The target is a peptidase S24 and S26 domain protein from Thermodesulfobium.

Target sequence: MQRTGFPSPARNYEKLDLDFNKLLIDSPSSTFFFKTKRDYKELGLKNGDIIIVDRSKNPKKSVLSVVLLDGRLTIKDTSDIKPETEIFGKITYVIRKL

Starting nanobody, numbered sequentially along the chain: QVQLVESGGGLVQAGGSLRLSCAVSGRLSSTSYVGWFRQAPGKEREFVATINWSSGSALYADSVKGRFTISRDTAKNMVFLQMNSLKIEDTALYYCAVDTNEDIFPQDLLLAYDYWGQGTQVTVSS

Predicted complex (target, then binder):
Amino acid sequence: MQRTGFPSPARNYEKLDLDFNKLLIDSPSSTFFFKTKRDYKELGLKNGDIIIVDRSKNPKKSVLSVVLLDGRLTIKDTSDIKPETEIFGKITYVIRKL
Amino acid sequence: QVQLVESGGGLVQAGGSLRLSCAVSGRLSSTSYVGWFRQAPGKEREFVATINWSSGSALYADSVKGRFTISRDTAKNMVFLQMNSLKIEDTALYYCAVDTNEDIFPQDLLLAYDYWGQGTQVTVSS
């Protein structure tokens, strides 16, 4: 972990380690990043959101996932897809720049 | 359904210039990107440049920035790559590719492009 010039966080034993790779990525080889190109109003996503996807997780009912539909990757709630739909991976985080 | 045909490749001396063309057959949208990629013998395919079809906004690989210019002509459904100050290491098979996904864009650019041309060879000699 590389500091950016702030005082050492070791002064506060309860503070979260802000290494975002460790925080956001469980398995680097199965983790993928996407950016949305449009709003998904019913899913609460906006154009330009960063989507973190983990292919090693089995999505359960009613989670957001990246899926393959008609040869294209897109985002769906798993409750809204047919059982035979190929799931690329489970969305674990959405990051939005304000 | 999109089809891509590259042209303009050839043999050129180091320091020279070439202009590649990519004729796009099919419909492109405001979210489409058209890019150029290249593959040298024994190496993996790498990104060169891409352009947003609607806005004309372009991105370049660091290795070609300042030397290559991507442009498009929406009326003719064409994309161009002007390659100046060519180096021996620019020798490769150059591919045109299109991202037609209207929903999401992967960080891995090779995953993002769903239609590819057959390529045009560029050979830079000393």

All structures and effects on binding described here come from a prediction model, and none has been measured in the lab.

The first design puts p.Leu28Thr, p.Ser55Lys and p.Gln107Glu into the starting nanobody, our reference, and predicted binding is far weaker. The model cannot place it reliably on the target. Binder Leu28 in CDR1 and Ser55 in CDR2 have no lasting contact, whereas Gln107 in CDR3 lies against target Phe33 and shares a backbone hydrogen bond with it. A charge beside that ring may be unwelcome, but the three mutations cannot be separated.

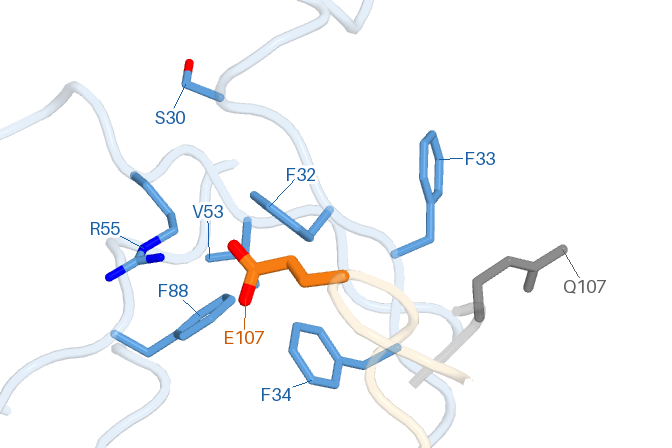
Overlay of p.Gln107Glu on the reference pose near target Phe33 and Phe34, with the old side chain gray, the new one orange and target residues blue. These views use one predicted model apiece and draw its polar contacts as dashes; a bond that most other predictions lack is treated as absent in the text.

With p.Glu102Gln, p.Ile104Glu and p.Gln107Ile, the design scores far below the reference and has no dependable binding position. Binder Glu102 only grazes target Lys37 and Arg38, but Ile104 nestles among target Phe34, Thr36, Val66, Leu73, Thr74 and Ile75. Burying a carboxylate in that largely nonpolar patch is the likeliest problem, though the other mutations may contribute.

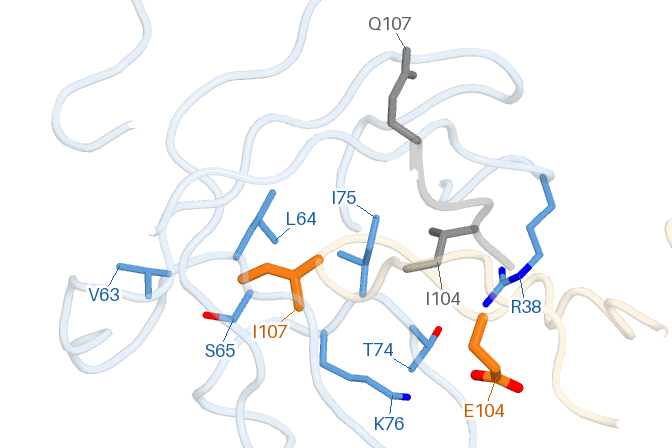
Overlay of p.Ile104Glu and p.Gln107Ile on the reference pose, with target Thr74 and Ile75.

Next comes p.Asp103Asn alone, and computed binding drops sharply. In the reference, binder Asp103 forms salt bridges with target Arg38 and Arg72, a hydrogen bond to Thr74 and a backbone hydrogen bond with Lys37. Asparagine has nearly the same shape but no charge. Since the model no longer settles on a complex, the charge pairing looks central.

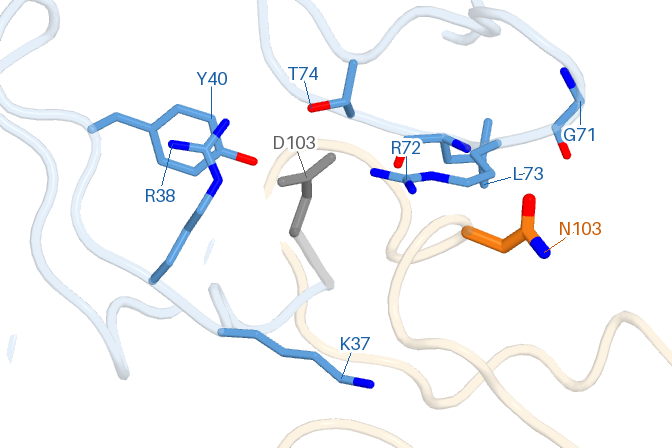
Overlay of p.Asp103Asn on the reference pose, with target Arg38, Arg72 and Thr74.

Combining p.Asn101Glu, p.Glu102Tyr and p.Leu111Ile makes predicted binding much weaker, with an uncertain placement. Binder Asn101 hydrogen-bonds through its backbone to target Lys37 and also bonds to the backbone of target Leu73, while Glu102 is peripheral and Leu111 has no regular contact. Nothing singles out a cause, but adding acid near this basic surface is evidently no guarantee of a gain.

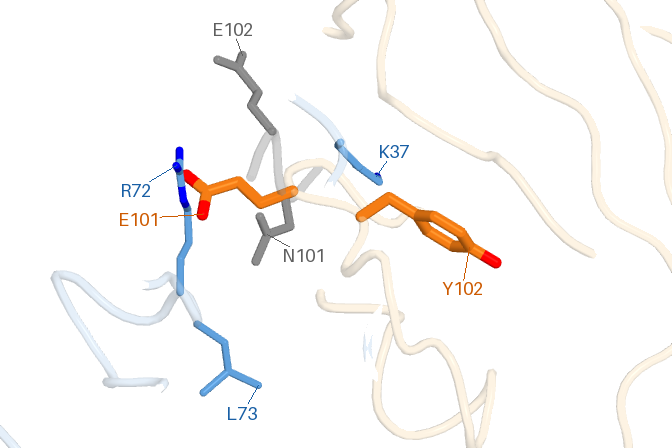
Overlay of p.Asn101Glu and p.Glu102Tyr on the reference pose, with target Lys37, Arg72 and Leu73.

The single mutation p.Ile104Thr scores far below the reference. Threonine keeps isoleucine's branching but is shorter and carries a hydroxyl, and the model finds no convincing complex. The patch around target Phe34, Val66, Leu73 and Ile75 probably needs more nonpolar bulk than threonine supplies.

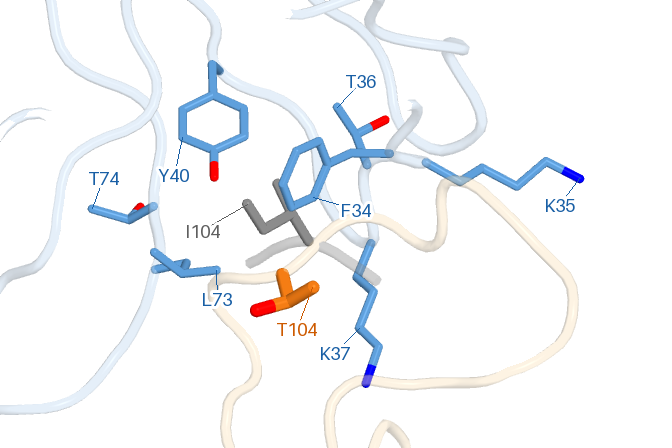
Overlay of p.Ile104Thr on the reference pose, with target Phe34, Thr36 and Leu73.

In CDR1, p.Thr31Gln leaves computed binding about level, so Thr31 stays. Both residues hydrogen-bond to target Lys37 through their backbone, which would explain why swapping the side chain matters so little.

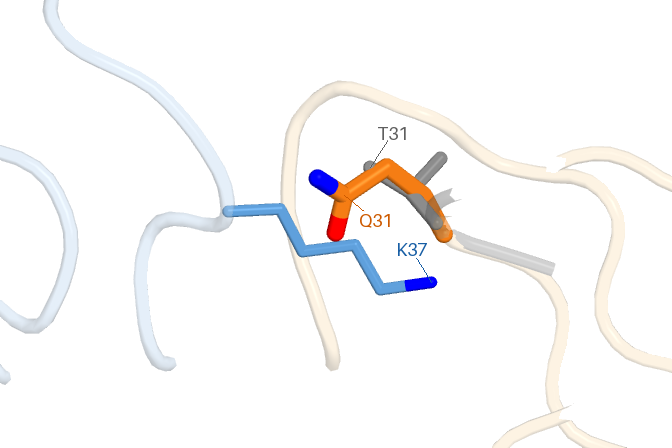
The p.Thr31Gln mutation beside target Lys37.

For p.Tyr33Ser, p.Ile104Val and p.Leu111Tyr together, predicted binding is far weaker and no trustworthy pose emerges. The binder's Tyr33, in CDR1, only brushes target Lys37, and Leu111 has no consistent partner. Valine at 104 is still hydrophobic but one carbon shorter, so it may underfill the target's patch. This design does not isolate that effect.

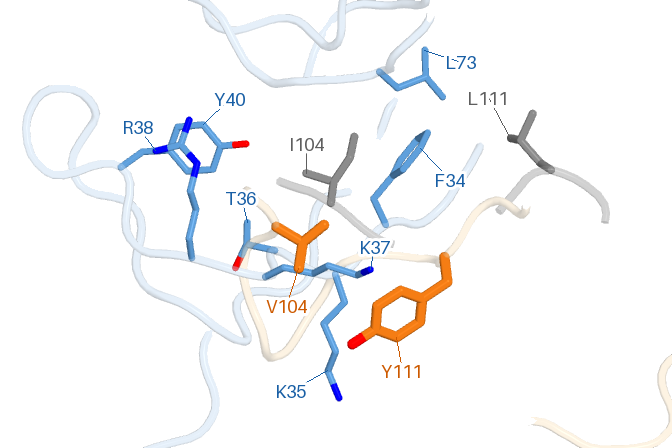
Overlay of p.Ile104Val and p.Leu111Tyr on the reference pose, with target Phe34, Lys37 and Leu73.

Three consecutive CDR3 mutations, p.Ile104Asn, p.Phe105Leu and p.Pro106Ala, send computed binding far down. Binder Phe105 pairs its backbone with target Lys35 and rests on Lys37, while Pro106 sits against target Phe34. The design puts an amide in the nonpolar patch, removes a ring and loosens the loop all at once. Any of these could explain why it cannot be positioned with confidence.

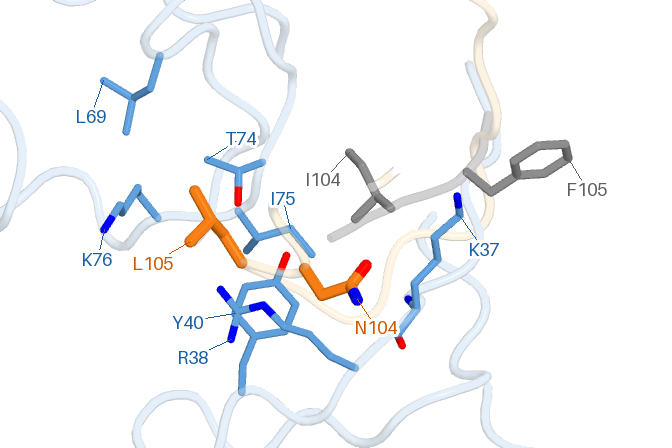
Overlay of p.Ile104Asn and p.Phe105Leu on the reference pose, with target Lys37, Thr74 and Ile75.

The design with p.Glu102Pro scores above the reference and takes its place. The binder's glutamate only skims target Lys37 and Arg38, so its charge seems to earn little. Proline instead lies against target Arg72. It also restricts the backbone, which may help hold the neighboring Asp103 and Ile104 in their binding arrangement.

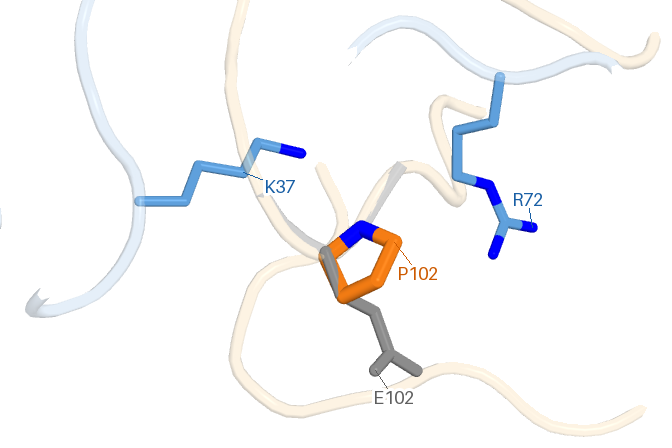
The p.Glu102Pro mutation with target Lys37 and Arg72.

Adding p.Asn101Tyr, p.Phe105Tyr and p.Gln107Met makes predicted binding stronger, and all three carry forward into the new reference. Binder Met107 keeps the backbone bond to target Phe33 and the packing that glutamine now has on Phe33 and Phe34, and also reaches Lys35 and Ile50. A flexible, nonpolar chain suits those surroundings. Binder Tyr105 adds packing on target Lys35.

There are losses too. Binder Tyr101 keeps its backbone bond to target Lys37 but gives up asparagine's bond to Leu73 and its contact with Arg72. Binder Tyr33 comes away from target Lys37, and Asp103 loses its hydrogen bond to target Thr74. Methionine is a plausible source of the net gain, but the credit belongs to the set.

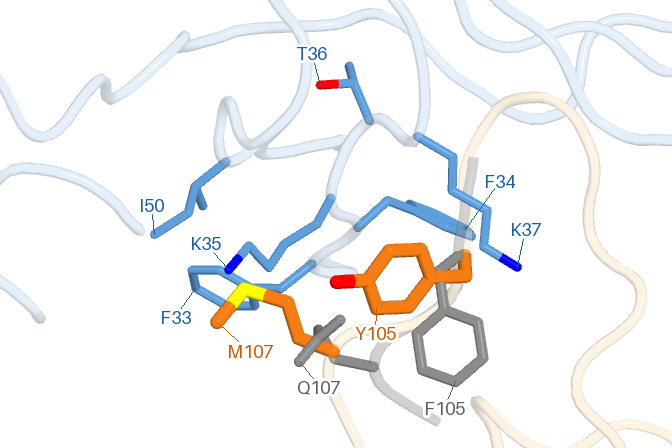
The p.Gln107Met and p.Phe105Tyr mutations with target Phe33, Phe34, Lys35 and Ile50.

With p.Pro102Glu, p.Tyr105Phe and p.Met107Glu, computed binding falls steeply and the placement becomes unreliable. The first two restore starting residues, giving up proline's contact with target Arg72 and tyrosine's hydroxyl. The third puts a charge where methionine meets target Phe33, Phe34 and Ile50. Both designs with Glu107 fare badly, which is suggestive, although each has other mutations.

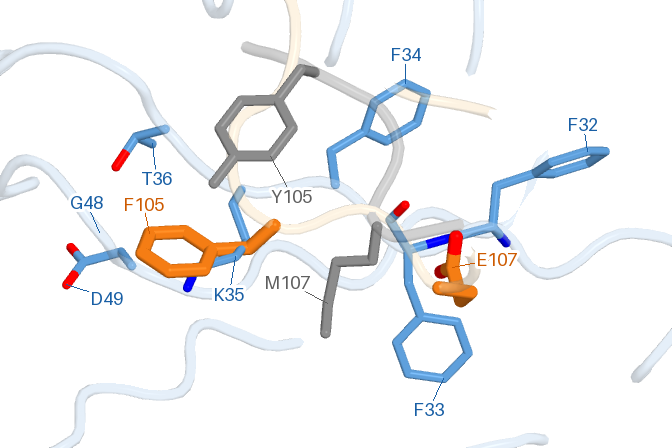
Overlay of p.Tyr105Phe and p.Met107Glu on the reference pose, with target Phe33, Phe34 and Lys35.

On its own, p.Tyr105Ala scores above the reference and is kept. Alanine loses the side-chain packing on target Lys35, yet retains the backbone bond to it and still touches Lys37. The contacts do not explain the gain. They do suggest that this position works mainly through its backbone and can do without a ring.

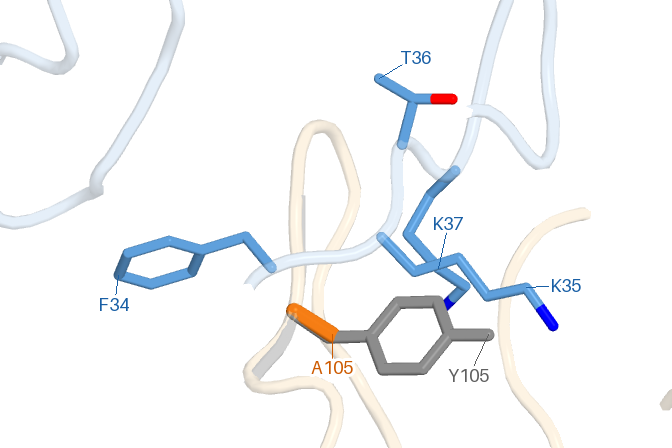
The p.Tyr105Ala mutation with target Lys35 and Lys37.

Predicted binding is much weaker with p.Thr31Tyr, p.Tyr101Ile and p.Pro106Met, and the model is unsure where the nanobody sits. Binder positions 31 and 101 both bond to target Lys37 through their backbone, so any harm there may be indirect, through loop shape. Replacing Pro106 removes a rigid ring from target Phe34. The blame could lie with any of them.

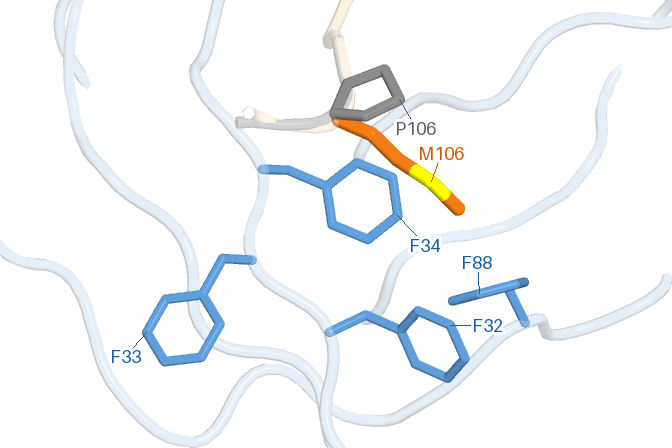
The p.Pro106Met mutation with target Phe33 and Phe34.

Another design carries p.Tyr101Asn, p.Ala105Phe and p.Pro106Asn, and it scores far below the reference. Binder positions 101 and 105, which bond to target Lys37 and Lys35 respectively, return to residues that the starting complex accommodates. Here no credible complex forms, perhaps because undoing earlier changes compounds the loss of proline against target Phe34.

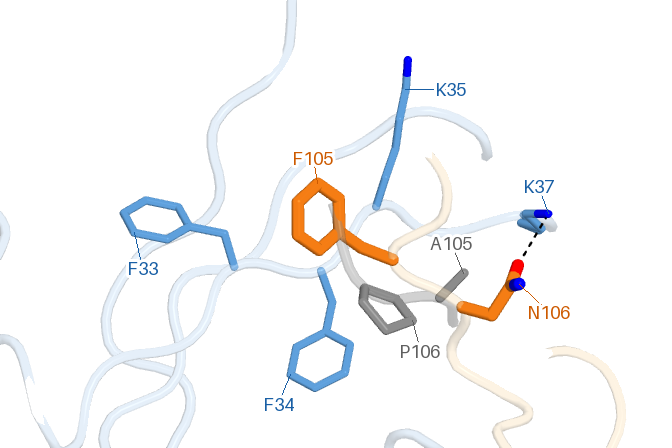
The p.Ala105Phe and p.Pro106Asn mutations with target Phe34, Lys35 and Lys37.

Taken alone, p.Pro106Asn makes computed binding go down, though less severely. Asparagine still lies against target Phe34, so merely touching that ring is not enough. Proline probably offers a better nonpolar face and a stiffer backbone. The comparison also suggests that the mutations at 101 and 105 add to the previous design's drop.

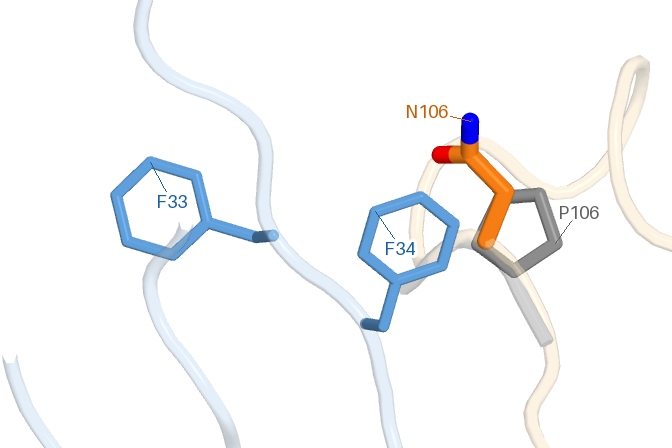
The p.Pro106Asn mutation with target Phe33 and Phe34.

At the start of CDR3, p.Asp99Ser gives weaker predicted binding. Binder Asp99 forms a salt bridge with target Lys37, whereas serine is neutral and holds no lasting contact. The backbone bond from binder Tyr101 to Lys37 disappears too, so the aspartate may position the lysine for its other partners.

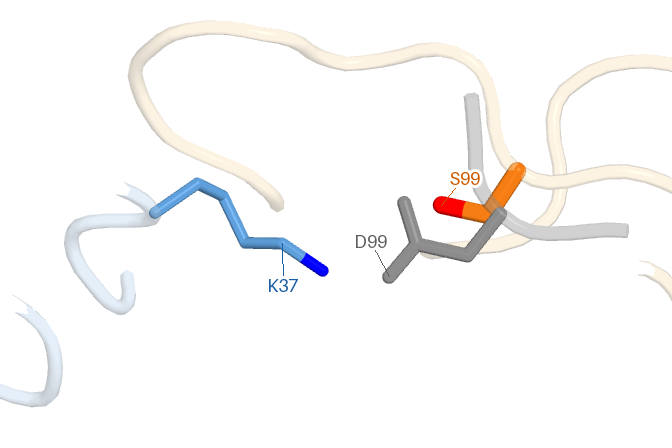
The p.Asp99Ser mutation beside target Lys37.

At the same position, p.Asp99Lys scores far below the reference and leaves no reliable pose. The salt-bridge partner of target Lys37 is replaced by a longer, positive side chain. The order of aspartate, then serine, then lysine is what attraction, neutrality and repulsion would produce.

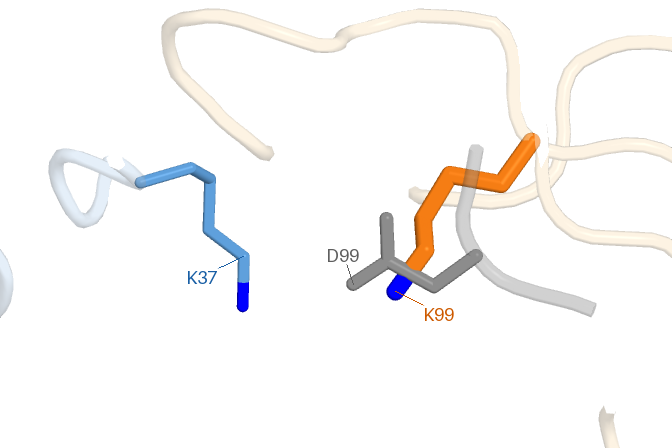
The p.Asp99Lys mutation beside target Lys37.

Computed binding goes far down with p.Ile104Asp, and the model cannot settle the nanobody on the target. Basic residues lie nearby, but binder Ile104 itself faces the patch formed by target Phe34, Val66, Leu73 and Ile75. Aspartate would both fill it poorly and be costly to strip of water. As with threonine, a smaller, more polar residue seems unsuitable.

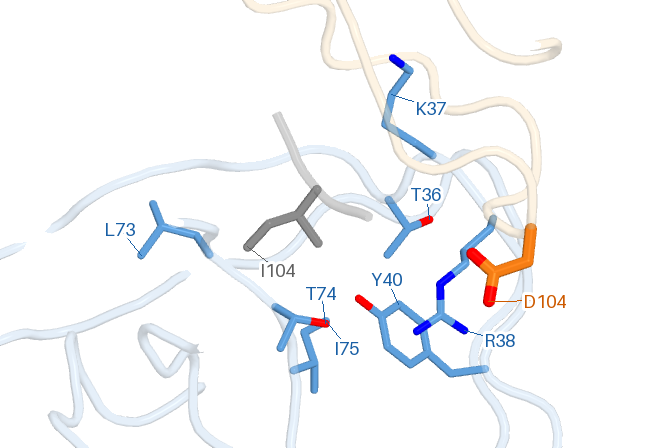
Overlay of p.Ile104Asp on the reference pose, with target Thr36, Leu73 and Ile75.

With p.Ala105Phe, p.Pro106Asn and p.Met107Gln, predicted binding is far weaker, again without a secure placement. Asn106 is already unfavorable alone. The larger drop here may come from restoring bulk beside target Lys35 and Lys37, from losing methionine's reach to target Ile50, or from both.

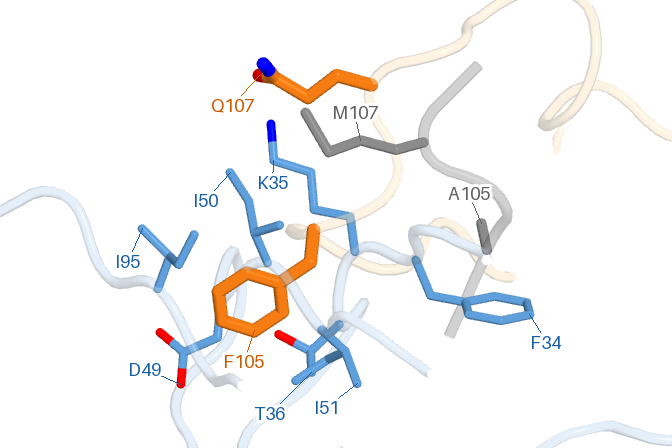
Overlay of p.Met107Gln and p.Ala105Phe on the reference pose, with target Phe34, Lys35 and Ile50.

The best design overall carries p.Asn101Tyr, p.Glu102Pro, p.Phe105Ala and p.Gln107Met relative to the start. Its predicted binding is far stronger than the starting nanobody's, although the model is only moderately confident of the interface.

Final sequence: QVQLVESGGGLVQAGGSLRLSCAVSGRLSSTSYVGWFRQAPGKEREFVATINWSSGSALYADSVKGRFTISRDTAKNMVFLQMNSLKIEDTALYYCAVDTYPDIAPMDLLLAYDYWGQGTQVTVSS

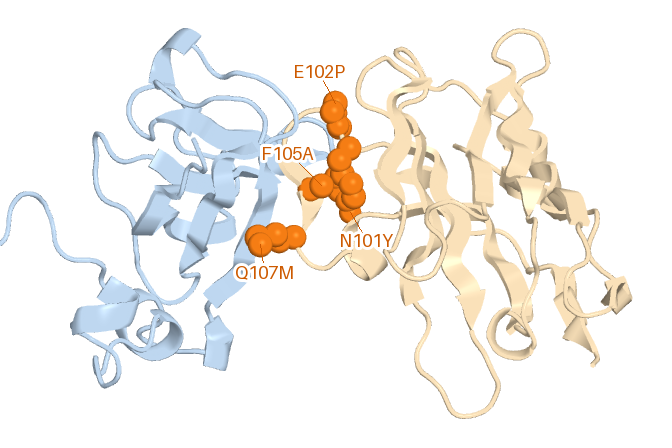
The final complex, with the target pale blue, the binder pale orange and side chains that differ from the start as orange spheres.

The predictions favor a binder whose CDR3 runs along target Phe33 to Lys37, with backbone hydrogen bonds from binder positions 103, 105 and 107. The side chains that matter most clearly are Asp103, pairing with target Arg38 and Arg72, Asp99, pairing with target Lys37, and Ile104, filling the patch around target Phe34, Val66, Leu73 and Ile75.

Around these, they favor proline at 102 against target Arg72, proline at 106 against target Phe34, and a small alanine at 105. Methionine at 107 suits target Phe33, Phe34 and Ile50, but both it and Tyr101 are supported only as part of a combination. In CDR1, position 31 reaches target Lys37 through its backbone and accepts threonine or glutamine, while binder Tyr33 rests on the same lysine.

The changes to avoid, going by these predictions, are neutralizing either aspartate, putting a positive charge at 99, making 104 smaller and more polar, and replacing Pro106. Glutamate at 107 is also suspect. Negative charge is favored where it meets a specific lysine or arginine, and the target's hydrophobic patches are best left to nonpolar side chains.